A tyrosine stood on a helix near the beginning of the target chain, and the second helix of a small binder leaned against it. The target was a PHP domain-containing protein from Eubacteriales, possibly just one domain of it, and the binder was a 70-residue miniprotein.

The target sequence: MTPENIAGMAYINGLDAVALTDHNSCKNCEAFLEATKKHGVLGICGMELTTAEEIHVLWLFESLEAAMRFDAFVEEHLLKVKNQIRIYGNQLLYGPGDRCLGEYDNLLIAGTDLSFEKMPQIWKEYGGIYLPAHINKPTTSLLSSFGMIPPDSEFTIYELNRPADKEQLCKEHPYLRGKKYLSDSDAHRLIEMRTEDNAYVLEVEEKSFEGIKRSLLL

The starting binder: HRRRFVVLDAVFADSDGSVVMSAAERRFLHNKVPRVRADDDLTEDEKRRIIEAIADVMGNFGIPTAHLFR

A model of the two together, with the target as the first chain:
Amino acid sequence: MTPENIAGMAYINGLDAVALTDHNSCKNCEAFLEATKKHGVLGICGMELTTAEEIHVLWLFESLEAAMRFDAFVEEHLLKVKNQIRIYGNQLLYGPGDRCLGEYDNLLIAGTDLSFEKMPQIWKEYGGIYLPAHINKPTTSLLSSFGMIPPDSEFTIYELNRPADKEQLCKEHPYLRGKKYLSDSDAHRLIEMRTEDNAYVLEVEEKSFEGIKRSLLL
Amino acid sequence: HRRRFVVLDAVFADSDGSVVMSAAERRFLHNKVPRVRADDDLTEDEKRRIIEAIADVMGNFGIPTAHLFR
């Protein structure tokens, strides 16, 4: 999955917007934004941050500048584990037009030393939107790591892979009652990307990051 | 009226350097062409642009696409 092919597939599938949320990196977001612009698809810079507790947290940003500022911060907290291409594959960096710029040396899936409880403090400095990813997934989720939602949590939206799970989750976890959610593919292959037939539909006042943010925070 | 849309996540833009499109991906894209052509909610310009995007994606994997424009 390259930035150009993700953007092309998003257009083919009839998507209005697509976010790039690579593990612990925003480094491919410039190439991604240029590619989505070519198709008139709203591209959103983001990251899937892995906390010290092995919780995935999605971060979405209003601009490439905001995303790259966050990328530099997260990089300082990335665990220093060298990639092993034979085991984990390549970590290619792309410029516009899928031009290969090289490879990232440290293993991005190794995660960070940033705790989940720090996310509100980080959000106050870096802005954007953050949400626990796939909140009830058996691994790498808030519920899999903690078994419960901490009462001092501050997130206002969450990600849910299966919308059908919402009713039961809200019964079990009062914190989630009345909160909005996103449902995303978490695609690693082009065929896994959502289509018009199964995409999560969000009503917005305008097709922009700000329109999405306003819709989610109402 | 304003359009509804969804935020997708794409995990890790670096594929392991795979240069081969899967059989499922090829079949999905090939089967999309006649569905696009038959879609009465699309203008002719919209149909053409989608088919061109299909050809571009397949072409990035070295798959011949000239027949898609006949």

That tyrosine was the target's Tyr11. Nearby, the binder's helices covered target Met9, Ile12 and Ile191, while its opening strand and following loop reached other parts of the surface. Every structure and every effect on binding here came from computation, not experiment. Each variant was built on and compared with the best design so far, which I'll call the reference.

With F5M/A13D introduced, predicted binding stayed about the same. Binder Phe5 had rested on target Asp16, and Ala13 had made a backbone hydrogen bond to target Asp22. Their replacements only grazed the surface, and the starting design remained the reference.

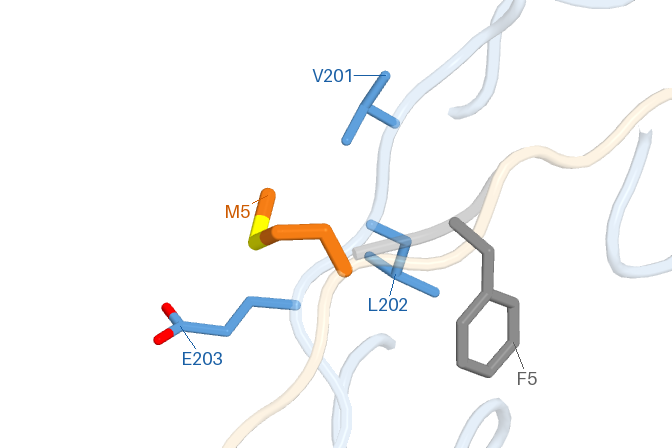
F5M near target Val201, Leu202 and Glu203, with the old binder overlaid on the new pose, the old side chain gray, the new one orange and target residues blue. Throughout, dashed lines are the polar contacts of just the one model drawn; the text counts only contacts that most of the models share.

The verdict on R3I/V6N/N60S was a predicted benefit, and the pose shifted. Binder Ile3 traded arginine's salt bridge with target Glu196 for packing against Leu202, Val204 and Ile212, a patch suited to a hydrocarbon side chain. Binder position 6 switched its backbone pairing from target Tyr200 to Ala17 and Ala19, and its new asparagine bonded to the backbone of Arg194. Binder Ser60 preserved a hydrogen bond to target Asn5. The strand seemed better seated, and all three substitutions were carried forward.

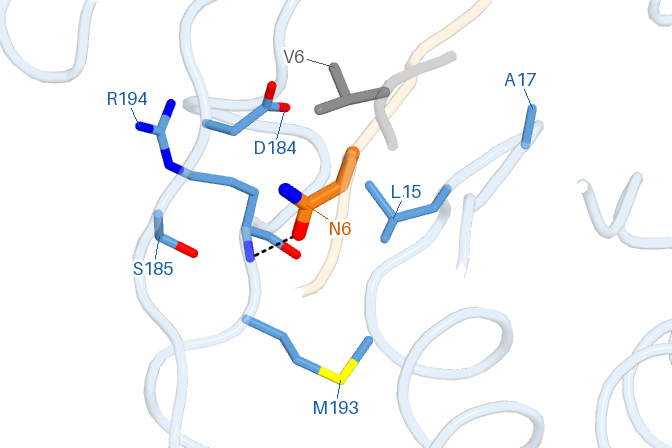
V6N near target Ala17, Asp184 and Arg194, with the old binder overlaid on the new pose.

Altering the binder by F12S/A13L/F61I loosened its predicted grip greatly, leaving no trustworthy pose. Binder Phe12 had nestled among target Pro3, Ile6, Leu20 and Tyr94, while Ala13 had touched target Asn90 and Phe61 target Leu190. Serine could hardly fill the space of that first ring, which made it my main suspect.

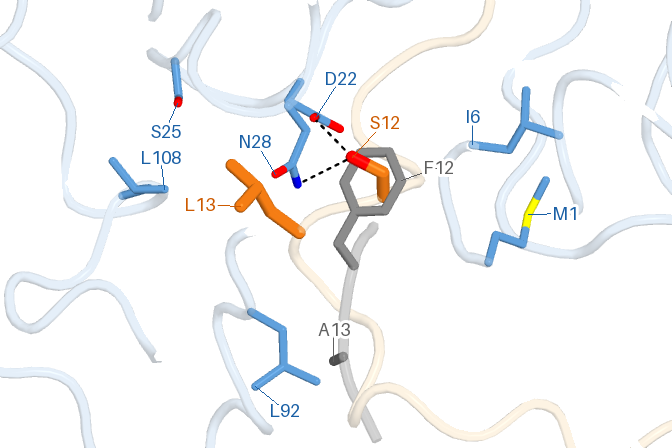
F12S/A13L near target Ile6, Asp22, Asn28 and Leu92.

What H1Y/R4N/E25D produced was weaker predicted binding. Binder Tyr1 added packing around target Val204, but Asn4, though still paired through its backbone, lacked arginine's salt bridge to target Asp16. The shorter Asp25 lost a hydrogen bond to the backbone of target Leu190. Those polar losses may have outweighed the gain.

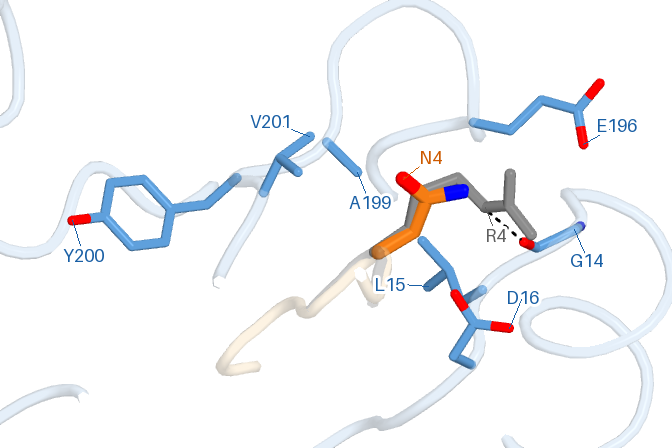
R4N near target Leu15, Asp16 and Glu196.

When F5M/A13D was introduced into the shifted binder, predicted binding improved. Binder Met5 touched fewer residues than phenylalanine had, but kept target Ala17, Tyr200 and Ile212. Binder Asp13, where alanine had merely rested on target Asn90, bonded to that residue's backbone and touched Gly89. The pair that had been neutral before apparently suited the new pose, and joined the reference.

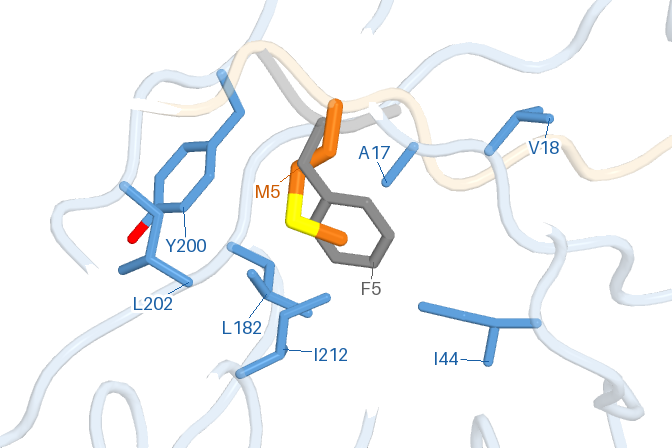
F5M near target Ala17, Tyr200 and Ile212.

S18T/V19D was judged inconsequential for predicted binding. Both positions lay in the binder's loop, where residue 18 only brushed target Arg189 and residue 19 had no lasting contact, before or after. The reference stood.

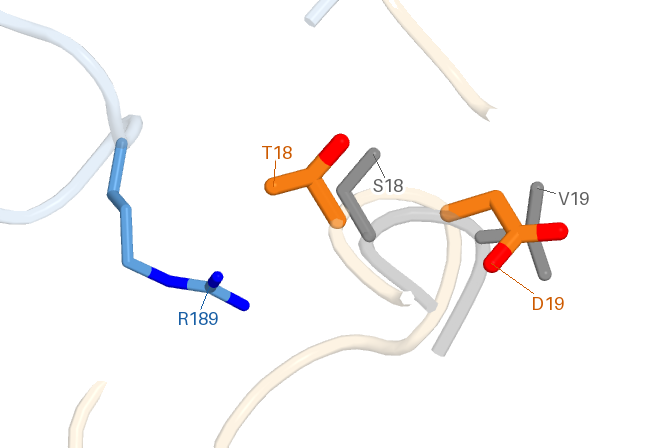
S18T/V19D near target Arg189.

M5P/A10V/R49Q loosened the modelled grip severely, and no reliable pose emerged. Binder Met5 had paired with the backbone of target Tyr200, and proline, lacking an amide hydrogen, plausibly disrupted the strand. But valine also added bulk where binder Ala10 had skimmed target Thr21, and the replaced Arg49 had lain on target Tyr11, so the cause stayed open.

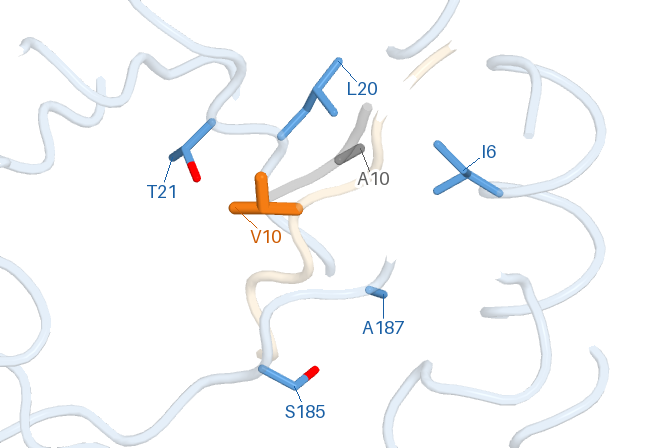
A10V near target Ile6, Leu20 and Thr21, with the variant overlaid on the earlier pose.

R4Q/E46R produced weaker computed binding. Binder Arg46 gained a hydrogen bond and packing with target Tyr11, which glutamate had scarcely reached. Binder Gln4, however, gave up salt bridges to target Asp16 and Glu196. Both neutral amides at position 4 had now appeared in weaker variants, suggesting that this acidic spot preferred a positive charge.

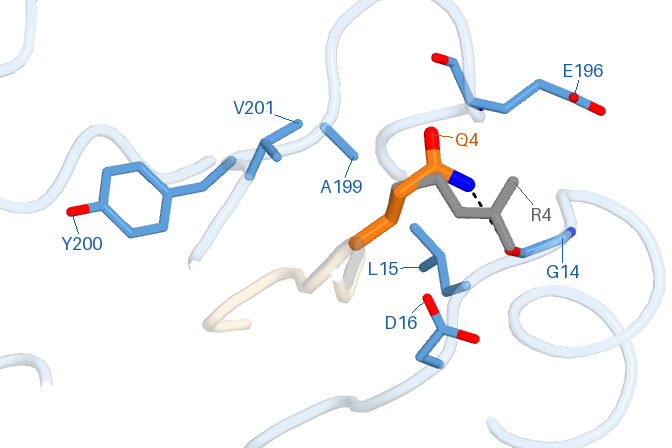
R4Q near target Leu15, Asp16 and Glu196.

With L8F/V19D/H30E introduced, binding was predicted to improve. Binder Phe8 kept leucine's backbone bonds to target Ala19 and Thr21 and its packing on Ile6 and Met193, while reaching Met1 and Arg189 in place of Ala187. Binder positions 19 and 30 had no stable contact either way, so the larger ring was the likeliest contributor, though untested alone. This variant became the reference.

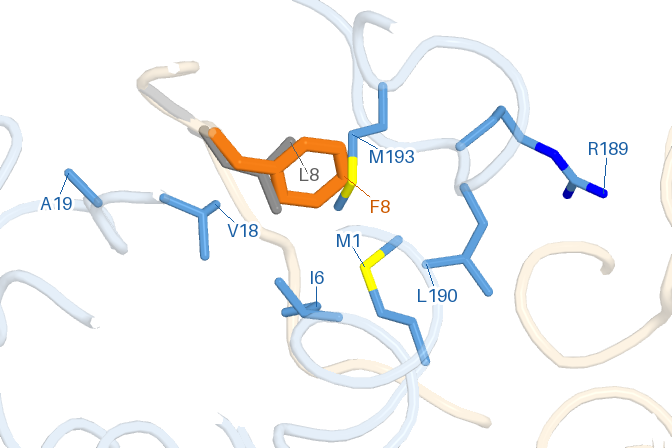
L8F near target Met1, Ile6, Arg189 and Met193.

The computed verdict on V7H/F8I/L29V was strongly detrimental. Binder His7 found hydrogen bonds to target Thr21, Glu159 and Asp186, but lost valine's packing on Ala19 and backbone bond to Asp184. Binder Ile8 no longer reached target Met1 or Arg189, and Val29 lost leucine's contact with target Ile12. New polar bonds apparently did not make up for the altered packing.

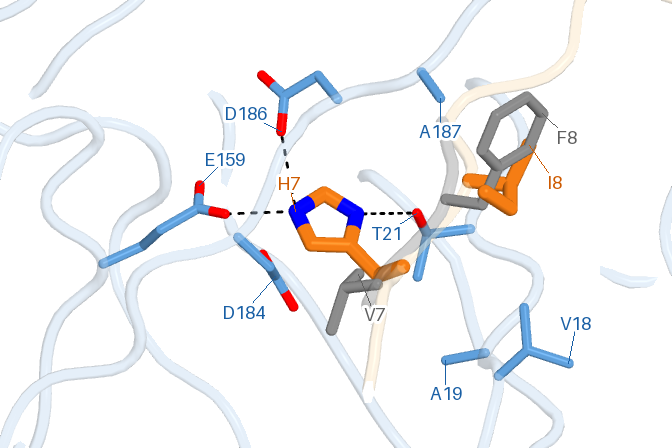
F8I/V7H near target Ala19, Thr21, Glu159 and Asp186.

The binder was next altered by I3Y/A10G/D14K, and its predicted grip loosened. Binder Tyr3 barely met the hydrophobic patch that isoleucine had occupied, and lost the backbone pairing with target Leu202. Gly10 lost alanine's backbone bond to target Thr21, and Lys14 lost aspartate's bonds to target Asn90. Any of the three could have mattered.

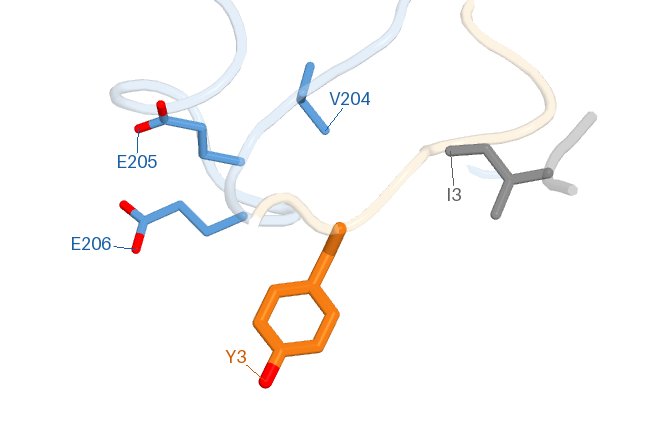
I3Y near target Val204, Glu205 and Glu206, with the old binder overlaid on the new pose.

What M5I/S15P/F28L gave was weaker predicted binding. Binder Ile5 reproduced methionine's contacts, and position 15 stayed marginal, though its neighbor Asp14 lost a bond to target Asn90. On the binder's first helix, Leu28 kept target Ile191 but let go of Met9, perhaps because only the ring could span both.

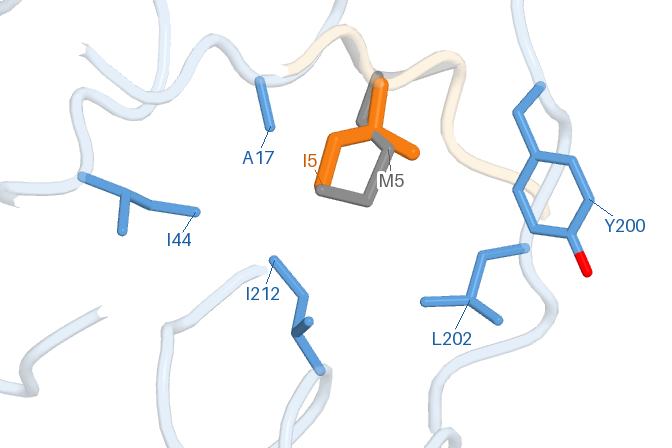
M5I near target Ala17, Tyr200 and Ile212.

Introducing I3L/A10K/E25I weakened predicted binding sharply. Binder Leu3 retained its backbone pairing and much of isoleucine's packing. Lys10 touched target Asp22 but lost the backbone bond to Thr21, and Ile25 surrendered glutamate's salt bridge with target Arg189 and its packing on Ile191. Those latter two substitutions looked the more costly.

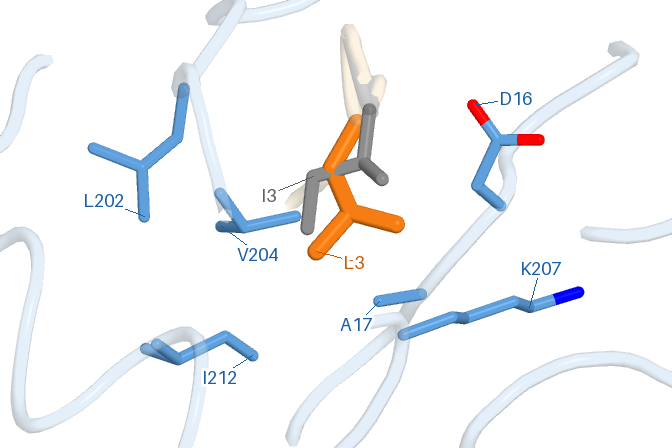
I3L near target Leu202, Val204 and Ile212.

V7L/E25V was judged detrimental to modelled binding. Binder Leu7 packed on target Leu60 and Leu182 instead of Ala19 and Thr21. Binder Val25 could form no salt bridge to target Arg189 and hardly reached Ile191, hinting that both glutamate's length and its charge were useful.

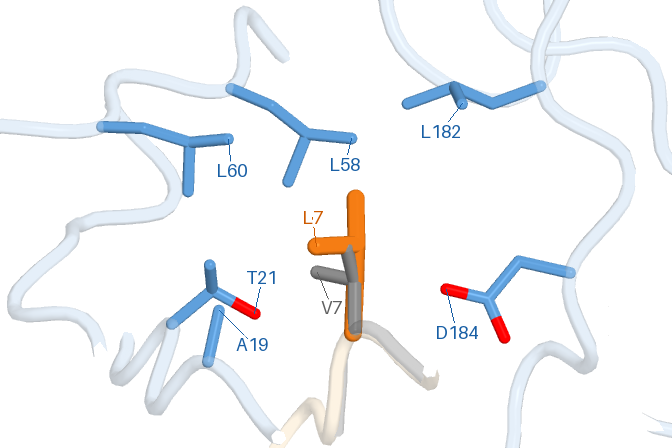
V7L near target Ala19, Thr21, Leu60 and Leu182.

With H1L/F12G/E25F, the binder's predicted grip loosened dramatically. Binder Leu1 added packing around target Val204, and Phe25 exchanged the salt bridge for a spread over target Met9, Leu190 and Ile191. Gly12, though, lost all of phenylalanine's contacts, including the backbone pairing with target Leu92. Both variants lacking that ring had fared very poorly, consistent with its being an anchor.

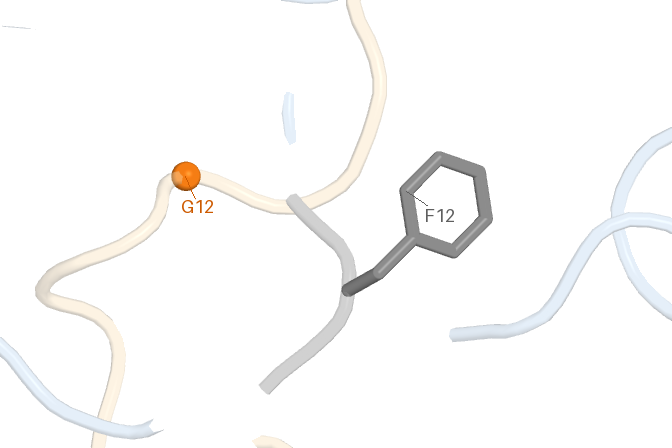
F12G, with the old binder overlaid on the new pose and no target residue close enough to draw.

What F61Y/R70Q produced was tighter predicted binding. On the binder's second helix, Tyr61 kept phenylalanine's packing on target Leu190, gave up Asn5, and gained a hydrogen bond to the backbone of Met1, presumably through its hydroxyl. Binder position 70 had no persistent contact either way, so the tyrosine was the more plausible contributor. Both substitutions were kept.

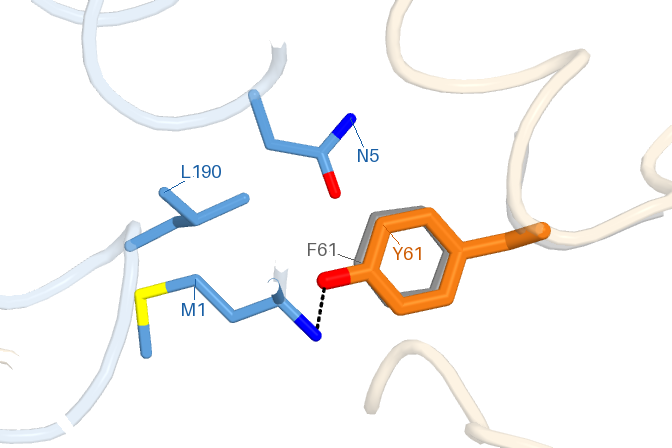
F61Y near target Met1, Asn5 and Leu190.

That variant was the best overall, predicted to bind far better than the start and with a confidently modelled interface. It carried R3I/F5M/V6N/L8F/A13D/V19D/H30E/N60S/F61Y/R70Q.

Its sequence: HRIRMNVFDAVFDDSDGSDVMSAAERRFLENKVPRVRADDDLTEDEKRRIIEAIADVMGSYGIPTAHLFQ

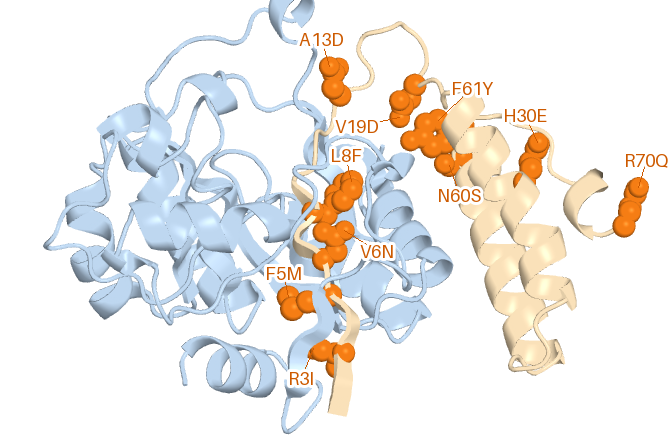
The final complex, with the target pale blue, the binder pale orange and side chains that differ from the start as orange spheres.

So what did this target want? Substitutions always came in groups, so single preferences remained inferences. The predictions favored a binder strand paired with the target's backbone at Ala17 to Thr21 and Tyr200 to Val204. Along that strand they favored isoleucine at 3 for the hydrophobic patch, arginine at 4 facing target Asp16, methionine at 5, asparagine at 6, a compact valine at 7 and phenylalanine at 8. In the binder's loop, they favored alanine at 10, a well-enclosed phenylalanine at 12, and aspartates at 13 and 14 bonding to target Asn90. On its helices, they favored glutamate at 25 facing target Arg189, large hydrophobic side chains at 28 and 29 over target Met9, and tyrosine at 61. They argued against proline in the strand, removing the ring at 12, neutralizing position 4, and shortening or stripping the charge from position 25.